User: The target is a bacterial endonuclease: MPFHVYILQSDSDQSLYIGHTSNFEDRFLRHNQGRSTYTKARRPWRLLYREEVETRASAVRRERELKSFHSRDILLELAKNKR
The starting nanobody, numbered sequentially along its chain, is: QVQLVESGGGPVEAGGSLRLSCAASGRNVRDLYIAWFRQAPGKEREFLSVLYLGTGTPSIADSVKGRFTMSRDPAKITVYLQMNGLKPEDTAVYYCAAARLLIVGLAPDPRGYDDWGQGTQVTVSS

Backbone model:
């Protein structure tokens, strides 16, 4: 079962949310329906970037890596390179 | 690069109130996320609140929720921290900090902020 690592961008204040999930479509819906504590106040959210990884451990490592950049430009450039 | 200048600190009696100010100057300051932190002697910096200077509603740490509020002056590039019901344990140096990126859940991490003010001392006597 693949995992997804993703970045959302808030339309309300341009902040980012970085997470992982085994079911992206369900998780994205929950974020925008206000069913997630961390994201409800900054709705709506749009998908900026998503990638698949094979295991939960890889998803956790990749999420940590993305969070460590602390740079909007690096994260936005990553998203632009996705087709 | 931005400059941040805190003001409004000082001595206050327990139960009292203070309003701290943080004036931001520099390039593109309306794109900044401004946070308040404090540091008591011998402790790590503690996150208090963050606000997107452009349009956002502030986020407040649970430890001070109900006593502290954060706001901005849209006519000036100034954010405020209103502190009510002050206690001796609120004694600390209060800092404002700025970042151009906010990752939700990492706002409390001081490493995410590029620019810091010099700090203003708040001393709450019993």
């Amino acid at each position: 079962m693949p995992f997804h690592v993703y970045i959302l961008q808030s339309d309300s204040d341009q902040s980012l949310y970085i997470g992982h999930t085994s079911n992206f479509e369900d998780r994205f819906l929950r974020h925008n329906q206000g069913r997630s504590t961390y994201t409800k106040a900054r709705r709506p959210w749009r998908l900026l970037y998503r990638e698949e990884v094979e295991t939960r451990a890889s998803a956790v490592r990749r999420e940590r890596e993305l969070k460590s950049f602390h740079s909007r430009d690096i994260l936005l450039e990553l998203a632009k390179n996705k087709r | 690069q931005v400059q941040l200048v805190e003001s409004g600190g000082g001595p206050v009696e327990a139960g009292g109130s203070l309003r701290l100010s943080c004036a931001a100057s520099g390039r593109n300051v309306r794109d900044l996320y401004i946070a308040w932190f404090r540091q008591a002697p011998g402790k790590e910096r503690e996150f208090l609140s963050v606000l997107y200077l452009g349009t956002g509603t502030p986020s407040i740490a649970d430890s001070v929720k109900g006593r502290f509020t954060m706001s901005r002056d849209p006519a000036k590039i100034t954010v405020y921290l209103q502190m009510n019901g002050l206690k001796p344990e609120d004694t600390a140096v209060y800092y404002c900090a700025a970042a151009r990126l906010l990752i939700v859940g990492l706002a409390p991490d001081p490493r995410g902020y590029d620019d810091w003010g010099q700090g203003t001392q708040v001393t709450v006597s019993s």

Model: Every structure and change in binding described here is computed, not measured.

User: The first step makes L53W, L101Y and I103F in the nanobody. L53 has no steady contact, L101 rests against target L16, H70, S71 and R72, and I103 against target I18. Which way does binding move?

Model: Sharply downward, in the prediction, with no reliable pose to read contacts from. Three aromatics may be too bulky, though none can be blamed individually. The starting design remains the template, the best so far.

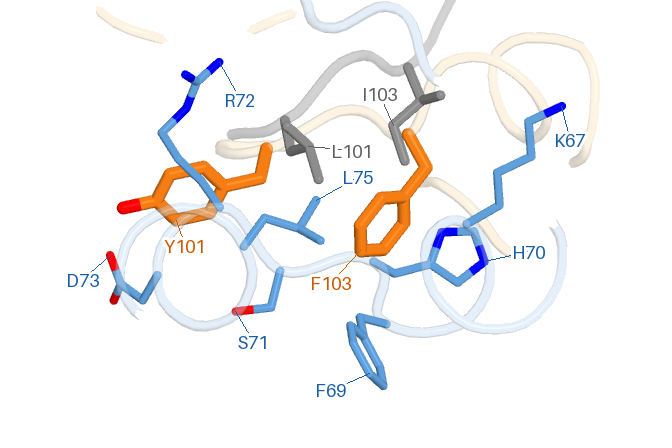
I103F and L101Y overlaid on the template's pose near target H70, S71 and R72, with old side chains gray, new ones orange and target residues blue. These views use one predicted model apiece and draw its polar contacts as dashes; some don't hold up in repeat predictions, and the text doesn't count them.

User: Does binding survive Y52N, S59Y and L101F intact? Y52 lies against target D13, S59 hydrogen-bonds to target R42, and L101 touches target L16 and H70 through R72.

Model: No, predicted binding weakens greatly, and the placement is uncertain. Tyrosine may be too long to reproduce serine's hydrogen bond, and phenylalanine may crowd leucine's site.

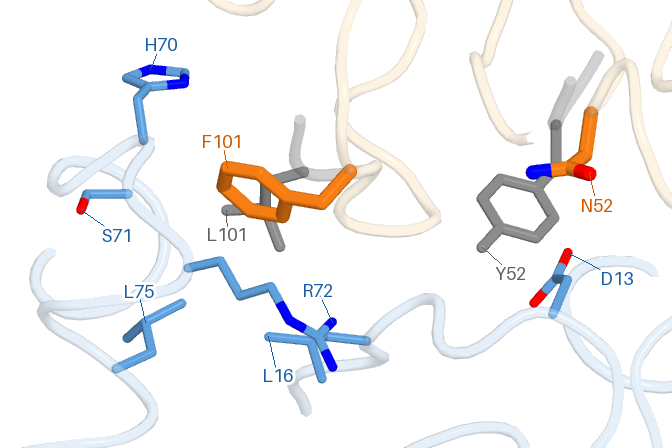
L101F and Y52N with target D13, L16, H70 and R72.

User: Y33 hydrogen-bonds to the backbone of target D13 and S15. L102 and V104 both pair backbones with target L16; L102 also touches target S15, and V104 target Y17 and Y38. With Y33Q, L102H and V104Q, would binding suffer?

Model: Yes, severely, according to the model, which finds no convincing complex. Backbone bonds can outlast a side-chain change, but polar replacements may remove the hydrophobic packing that shelters them.

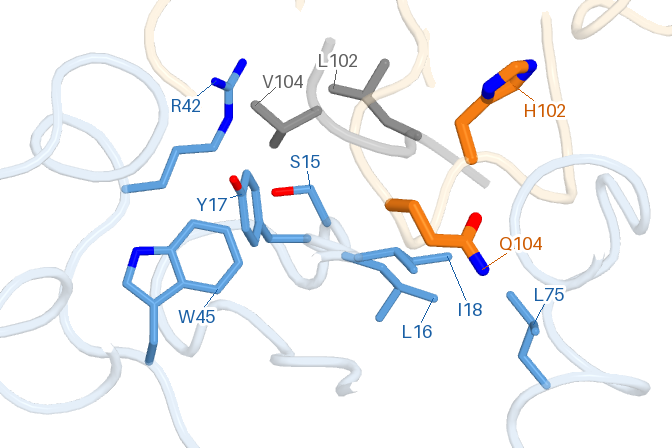
V104Q and L102H overlaid on the template's pose near target S15, L16 and Y17.

User: What do R100P, L102Y and V104D do to binding? R100 only grazes target R72, while L102 and V104 flank the pairing with target L16.

Model: They are predicted to weaken it drastically, leaving the contacts unresolved. Proline could distort the CDR3 loop, and aspartate would put a charge where valine meets aromatic rings.

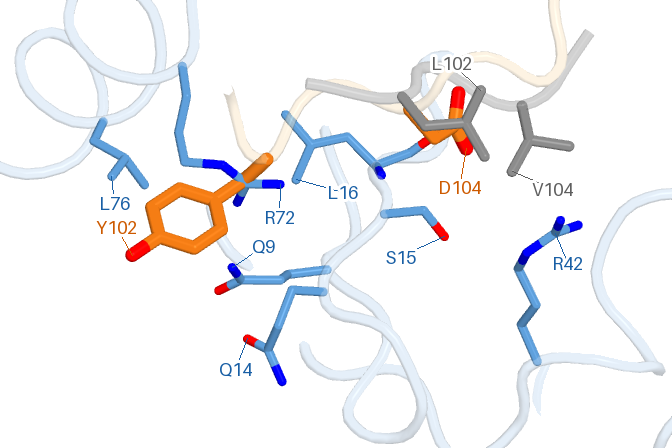
V104D and L102Y overlaid on the template's pose near target S15, L16 and R42.

User: Next are Y33N, R100M and I103L, at residues that respectively bond to the target backbone, brush target R72 and touch target I18. In the model, does the complex tighten or loosen?

Model: It loosens greatly, and no dependable pose emerges. Asparagine probably cannot reach as far as tyrosine's hydroxyl, and leucine lacks the beta-branching that suits an extended backbone.

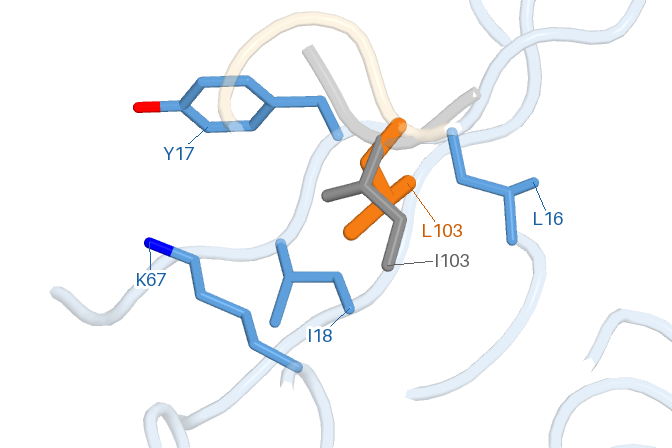
I103L overlaid on the template's pose near target L16, Y17 and I18.

User: Do Y33Q, L101D and I103R strengthen or weaken the complex? The old residues contact the target's D13 and S15 backbone, its patch around L16 and R72, and its I18, respectively.

Model: They weaken the predicted complex heavily, with no trustworthy arrangement. Although aspartate could in principle pair with target R72, burying charges against target L16 and I18 is probably costly.

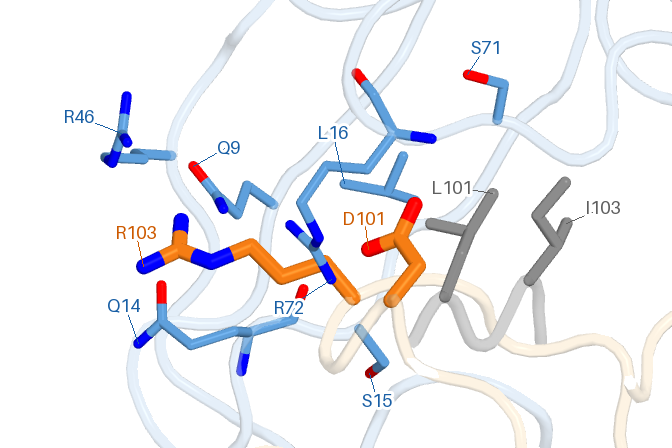
I103R and L101D overlaid on the template's pose near target L16, S71 and R72.

User: Y52 touches target D13, I103 touches target I18, and G112 skims target H70. Where does binding go with Y52F, I103F and G112Y?

Model: Steeply down, the model predicts, and the new contacts are uncertain. Y52F removes only a hydroxyl, but the other two add rings where CDR3 may have little room.

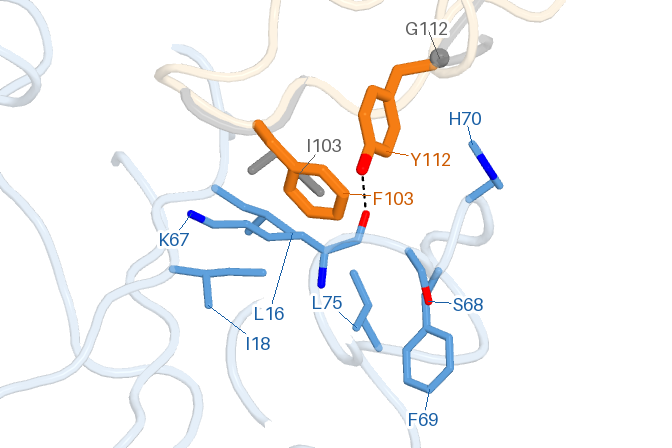
I103F and G112Y with target I18, F69 and H70.

User: Does binding come through Y33E, Y52K and L102Y intact? Y33 and Y52 both meet target D13, and L102 lies against target S15.

Model: No, it is expected to be far weaker, and the pose is unsettled. Lysine might complement target D13, but glutamate brings a like charge nearby and cannot donate tyrosine's hydrogen bond.

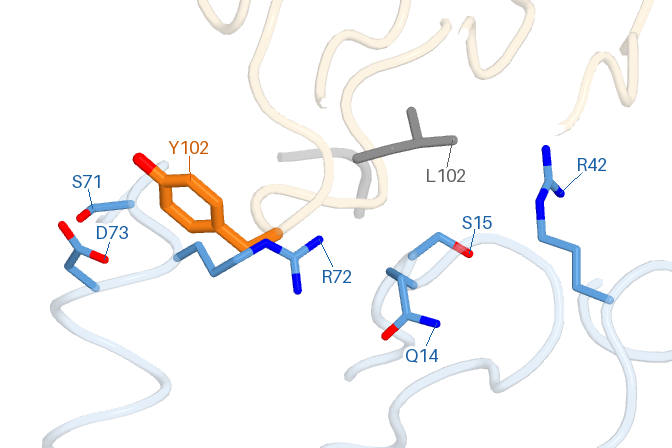
L102Y overlaid on the template's pose near target Q14, S15 and R42.

User: Would binding suffer with Y33Q, L101N and L102V? Y33 bonds to the target backbone, and the two leucines contact target L16.

Model: Yes, the predicted loss is large, with no clear docking. Asparagine and valine both offer less hydrophobic surface than leucine, which may undermine the loop's hold.

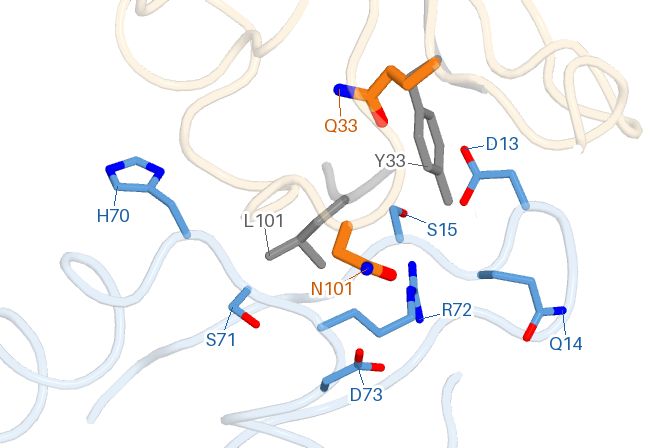
L101N and Y33Q overlaid on the template's pose near target D13, S15 and R72.

User: What is the effect of L101F, I103L and L106G? These residues currently lean on the target around L16, I18 and K67, respectively.

Model: Computed binding weakens sharply, and the interface cannot be placed reliably. Two hydrophobic contacts change shape while glycine removes a side chain and adds flexibility; any of these could contribute.

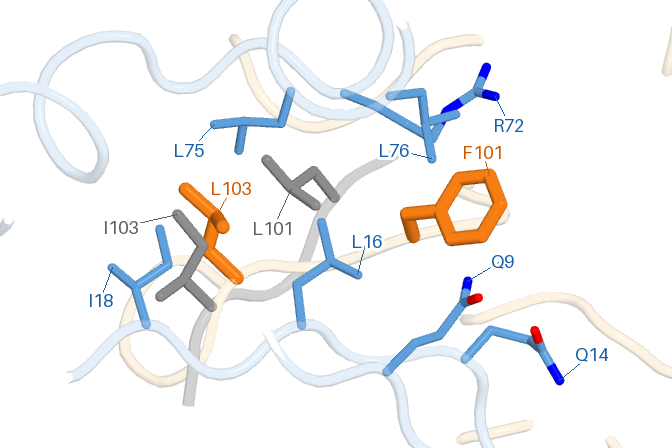
L101F and I103L with target L16, I18, R72 and L75.

User: I34 has no lasting target contact, Y52 rests on target D13, and L106 on target K67. In the model, do I34M, Y52Q and L106Q tighten or loosen the complex?

Model: They tighten it, and this variant becomes the template. Q52 keeps the contact with target D13 and hydrogen-bonds to its backbone, while Q106 bonds to the backbone of target K67. M34 still makes no steady contact. Elsewhere, L101 trades target S71 for L75, and the nanobody's R111 meets target F69.

Glutamine's amide plausibly suits these spots because it can reach available backbone groups, but the three mutations share the credit.

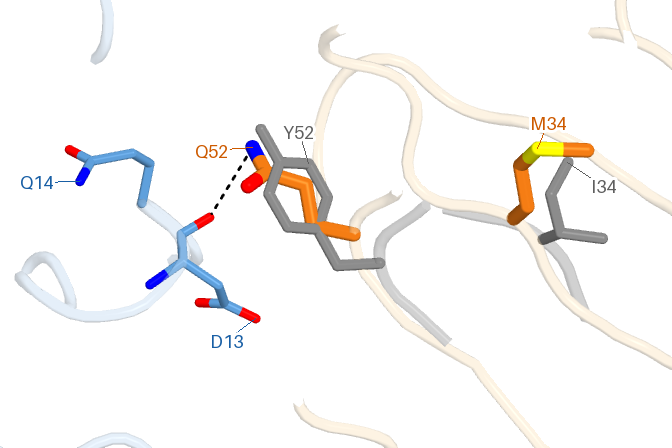
Y52Q and I34M with target D13 and Q14.

User: In this template, L101 touches target L16, R72, L75 and L76, with a backbone hydrogen bond to R72. V104 pairs with target L16 and touches target Y38 and W45, and D109 grazes target F69. Do L101F, V104I and D109E strengthen or weaken the complex?

Model: They weaken it greatly in the prediction, leaving no credible pose. Each enlarges a side chain, so crowding is possible. Every variant with an aromatic at 101 has fared poorly, though always alongside other mutations.

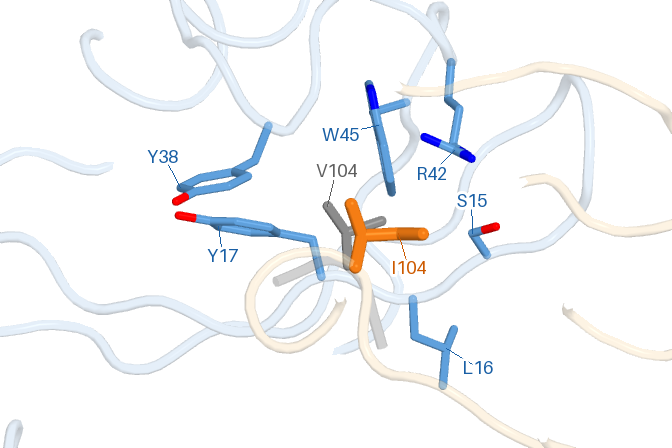
V104I with target L16, Y17, Y38 and W45.

User: Which direction does binding take with T55N, I103F and V104A? T55 touches target D13, I103 target I18, and V104 target Y38 and W45.

Model: Far downward, by the model, with the contacts undetermined. Alanine could leave a gap beside the target's aromatics, while phenylalanine may fit poorly against target I18.

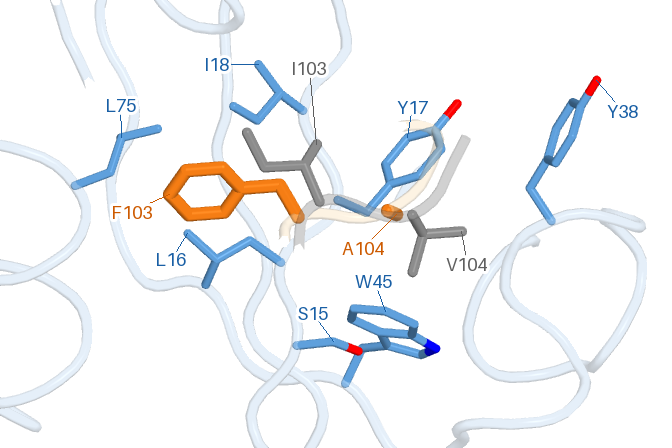
I103F and V104A overlaid on the template's pose near target I18, Y38 and W45.

User: Does binding survive Q52Y, T55S and A107Q? Q52 hydrogen-bonds to target D13, T55 lies against that same residue, and A107 has no steady partner.

Model: Yes, and it is predicted to improve, so all three enter the template. The restored Y52 gives up the hydrogen bond but lies against both target D13 and Q14. S55 only brushes target S12 and D13, Q107 grazes target R42, and Y33 loses its packing against target S15.

Tyrosine's broader face may help, but these contacts do not clearly explain the gain. The result does suggest that the Q52 hydrogen bond is dispensable.

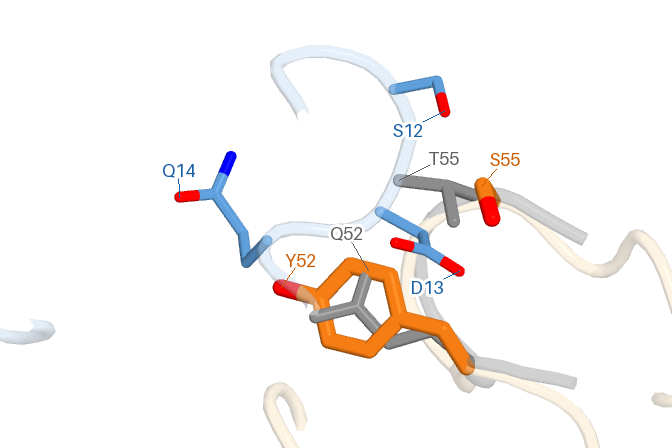
Q52Y and T55S with target S12, D13 and Q14.

User: Would binding suffer from S59L, L101V and I103L? S59 hydrogen-bonds to target R42, L101 nestles among target L16, R72, L75 and L76, and I103 meets target I18.

Model: Yes, modelled binding suffers badly and no firm pose remains. Leucine cannot replace serine's hydrogen bond, and valine may be too short to fill the site at 101.

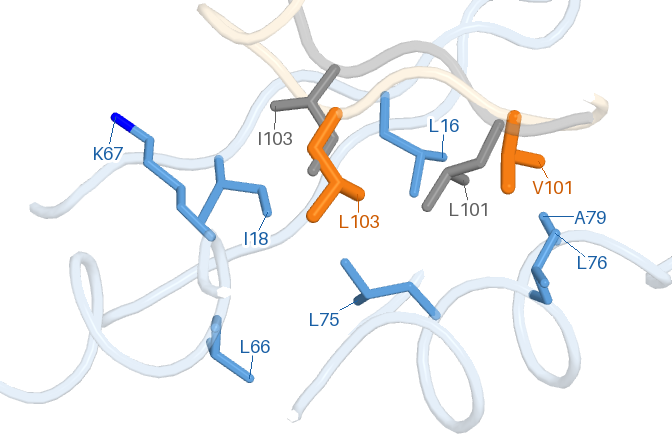
L101V and I103L overlaid on the template's pose near target L16, I18, L75 and L76.

User: What do L101P, R111K and G112Q do to binding? L101 occupies that same site, R111 now has no steady contact, and G112's backbone hydrogen-bonds to target R72.

Model: They weaken predicted binding drastically, and the arrangement is unclear. Proline restricts the backbone and shortens the side chain's reach, while replacing glycine may disturb the loop near target R72. The template stays unchanged.

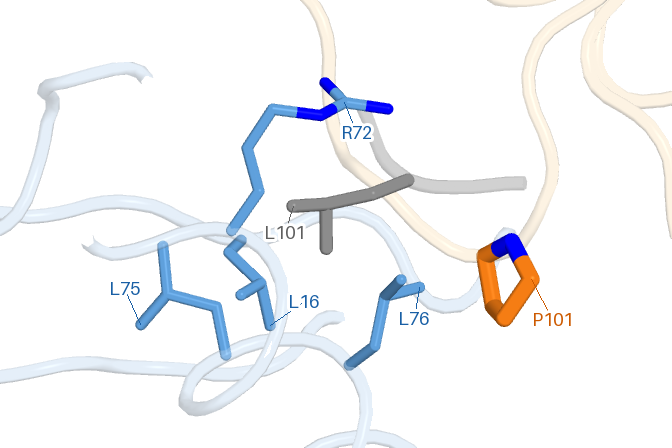
L101P overlaid on the template's pose near target L16, R72, L75 and L76.

User: Which design is best overall?

Model: The one carrying I34M, T55S, L106Q and A107Q, with position 52 back to tyrosine. It is predicted to bind far better than the start, with a confidently modelled interface.

Its sequence is: QVQLVESGGGPVEAGGSLRLSCAASGRNVRDLYMAWFRQAPGKEREFLSVLYLGSGTPSIADSVKGRFTMSRDPAKITVYLQMNGLKPEDTAVYYCAAARLLIVGQQPDPRGYDDWGQGTQVTVSS

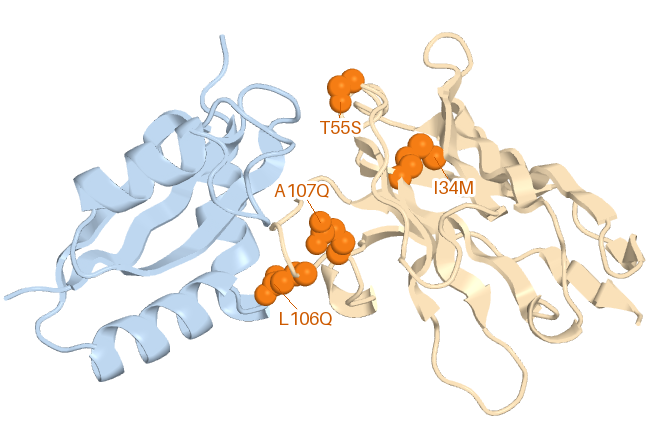
The whole final complex, with the target pale blue, the nanobody pale orange and side chains differing from the start as orange spheres.

User: What does this target want from a binder?

Model: The predictions favor an aliphatic CDR3 stretch laid along the target's strand. L102 and V104 pair backbones with target L16. L101 fills the site formed by target L16, R72, L75 and L76, I103 meets target I18, and V104 lies against target Y17, Y38 and R42.

Around that core, they favor polar contacts: Y33 to the backbone of target D13 through S15, a small S59 to target R42, Q106 to the backbone of target K67, and both G112's backbone and D114's charge to target R72. Position 52 accepts tyrosine or glutamine beside target D13.

They disfavor aromatic, charged, polar or shortened side chains at 101 through 104, and replacing Y33. Even conservative swaps in that CDR3 stretch appear only in much poorer variants. Because mutations always come in groups, these are patterns rather than isolated effects, but both predicted gains leave that core intact and change its surroundings.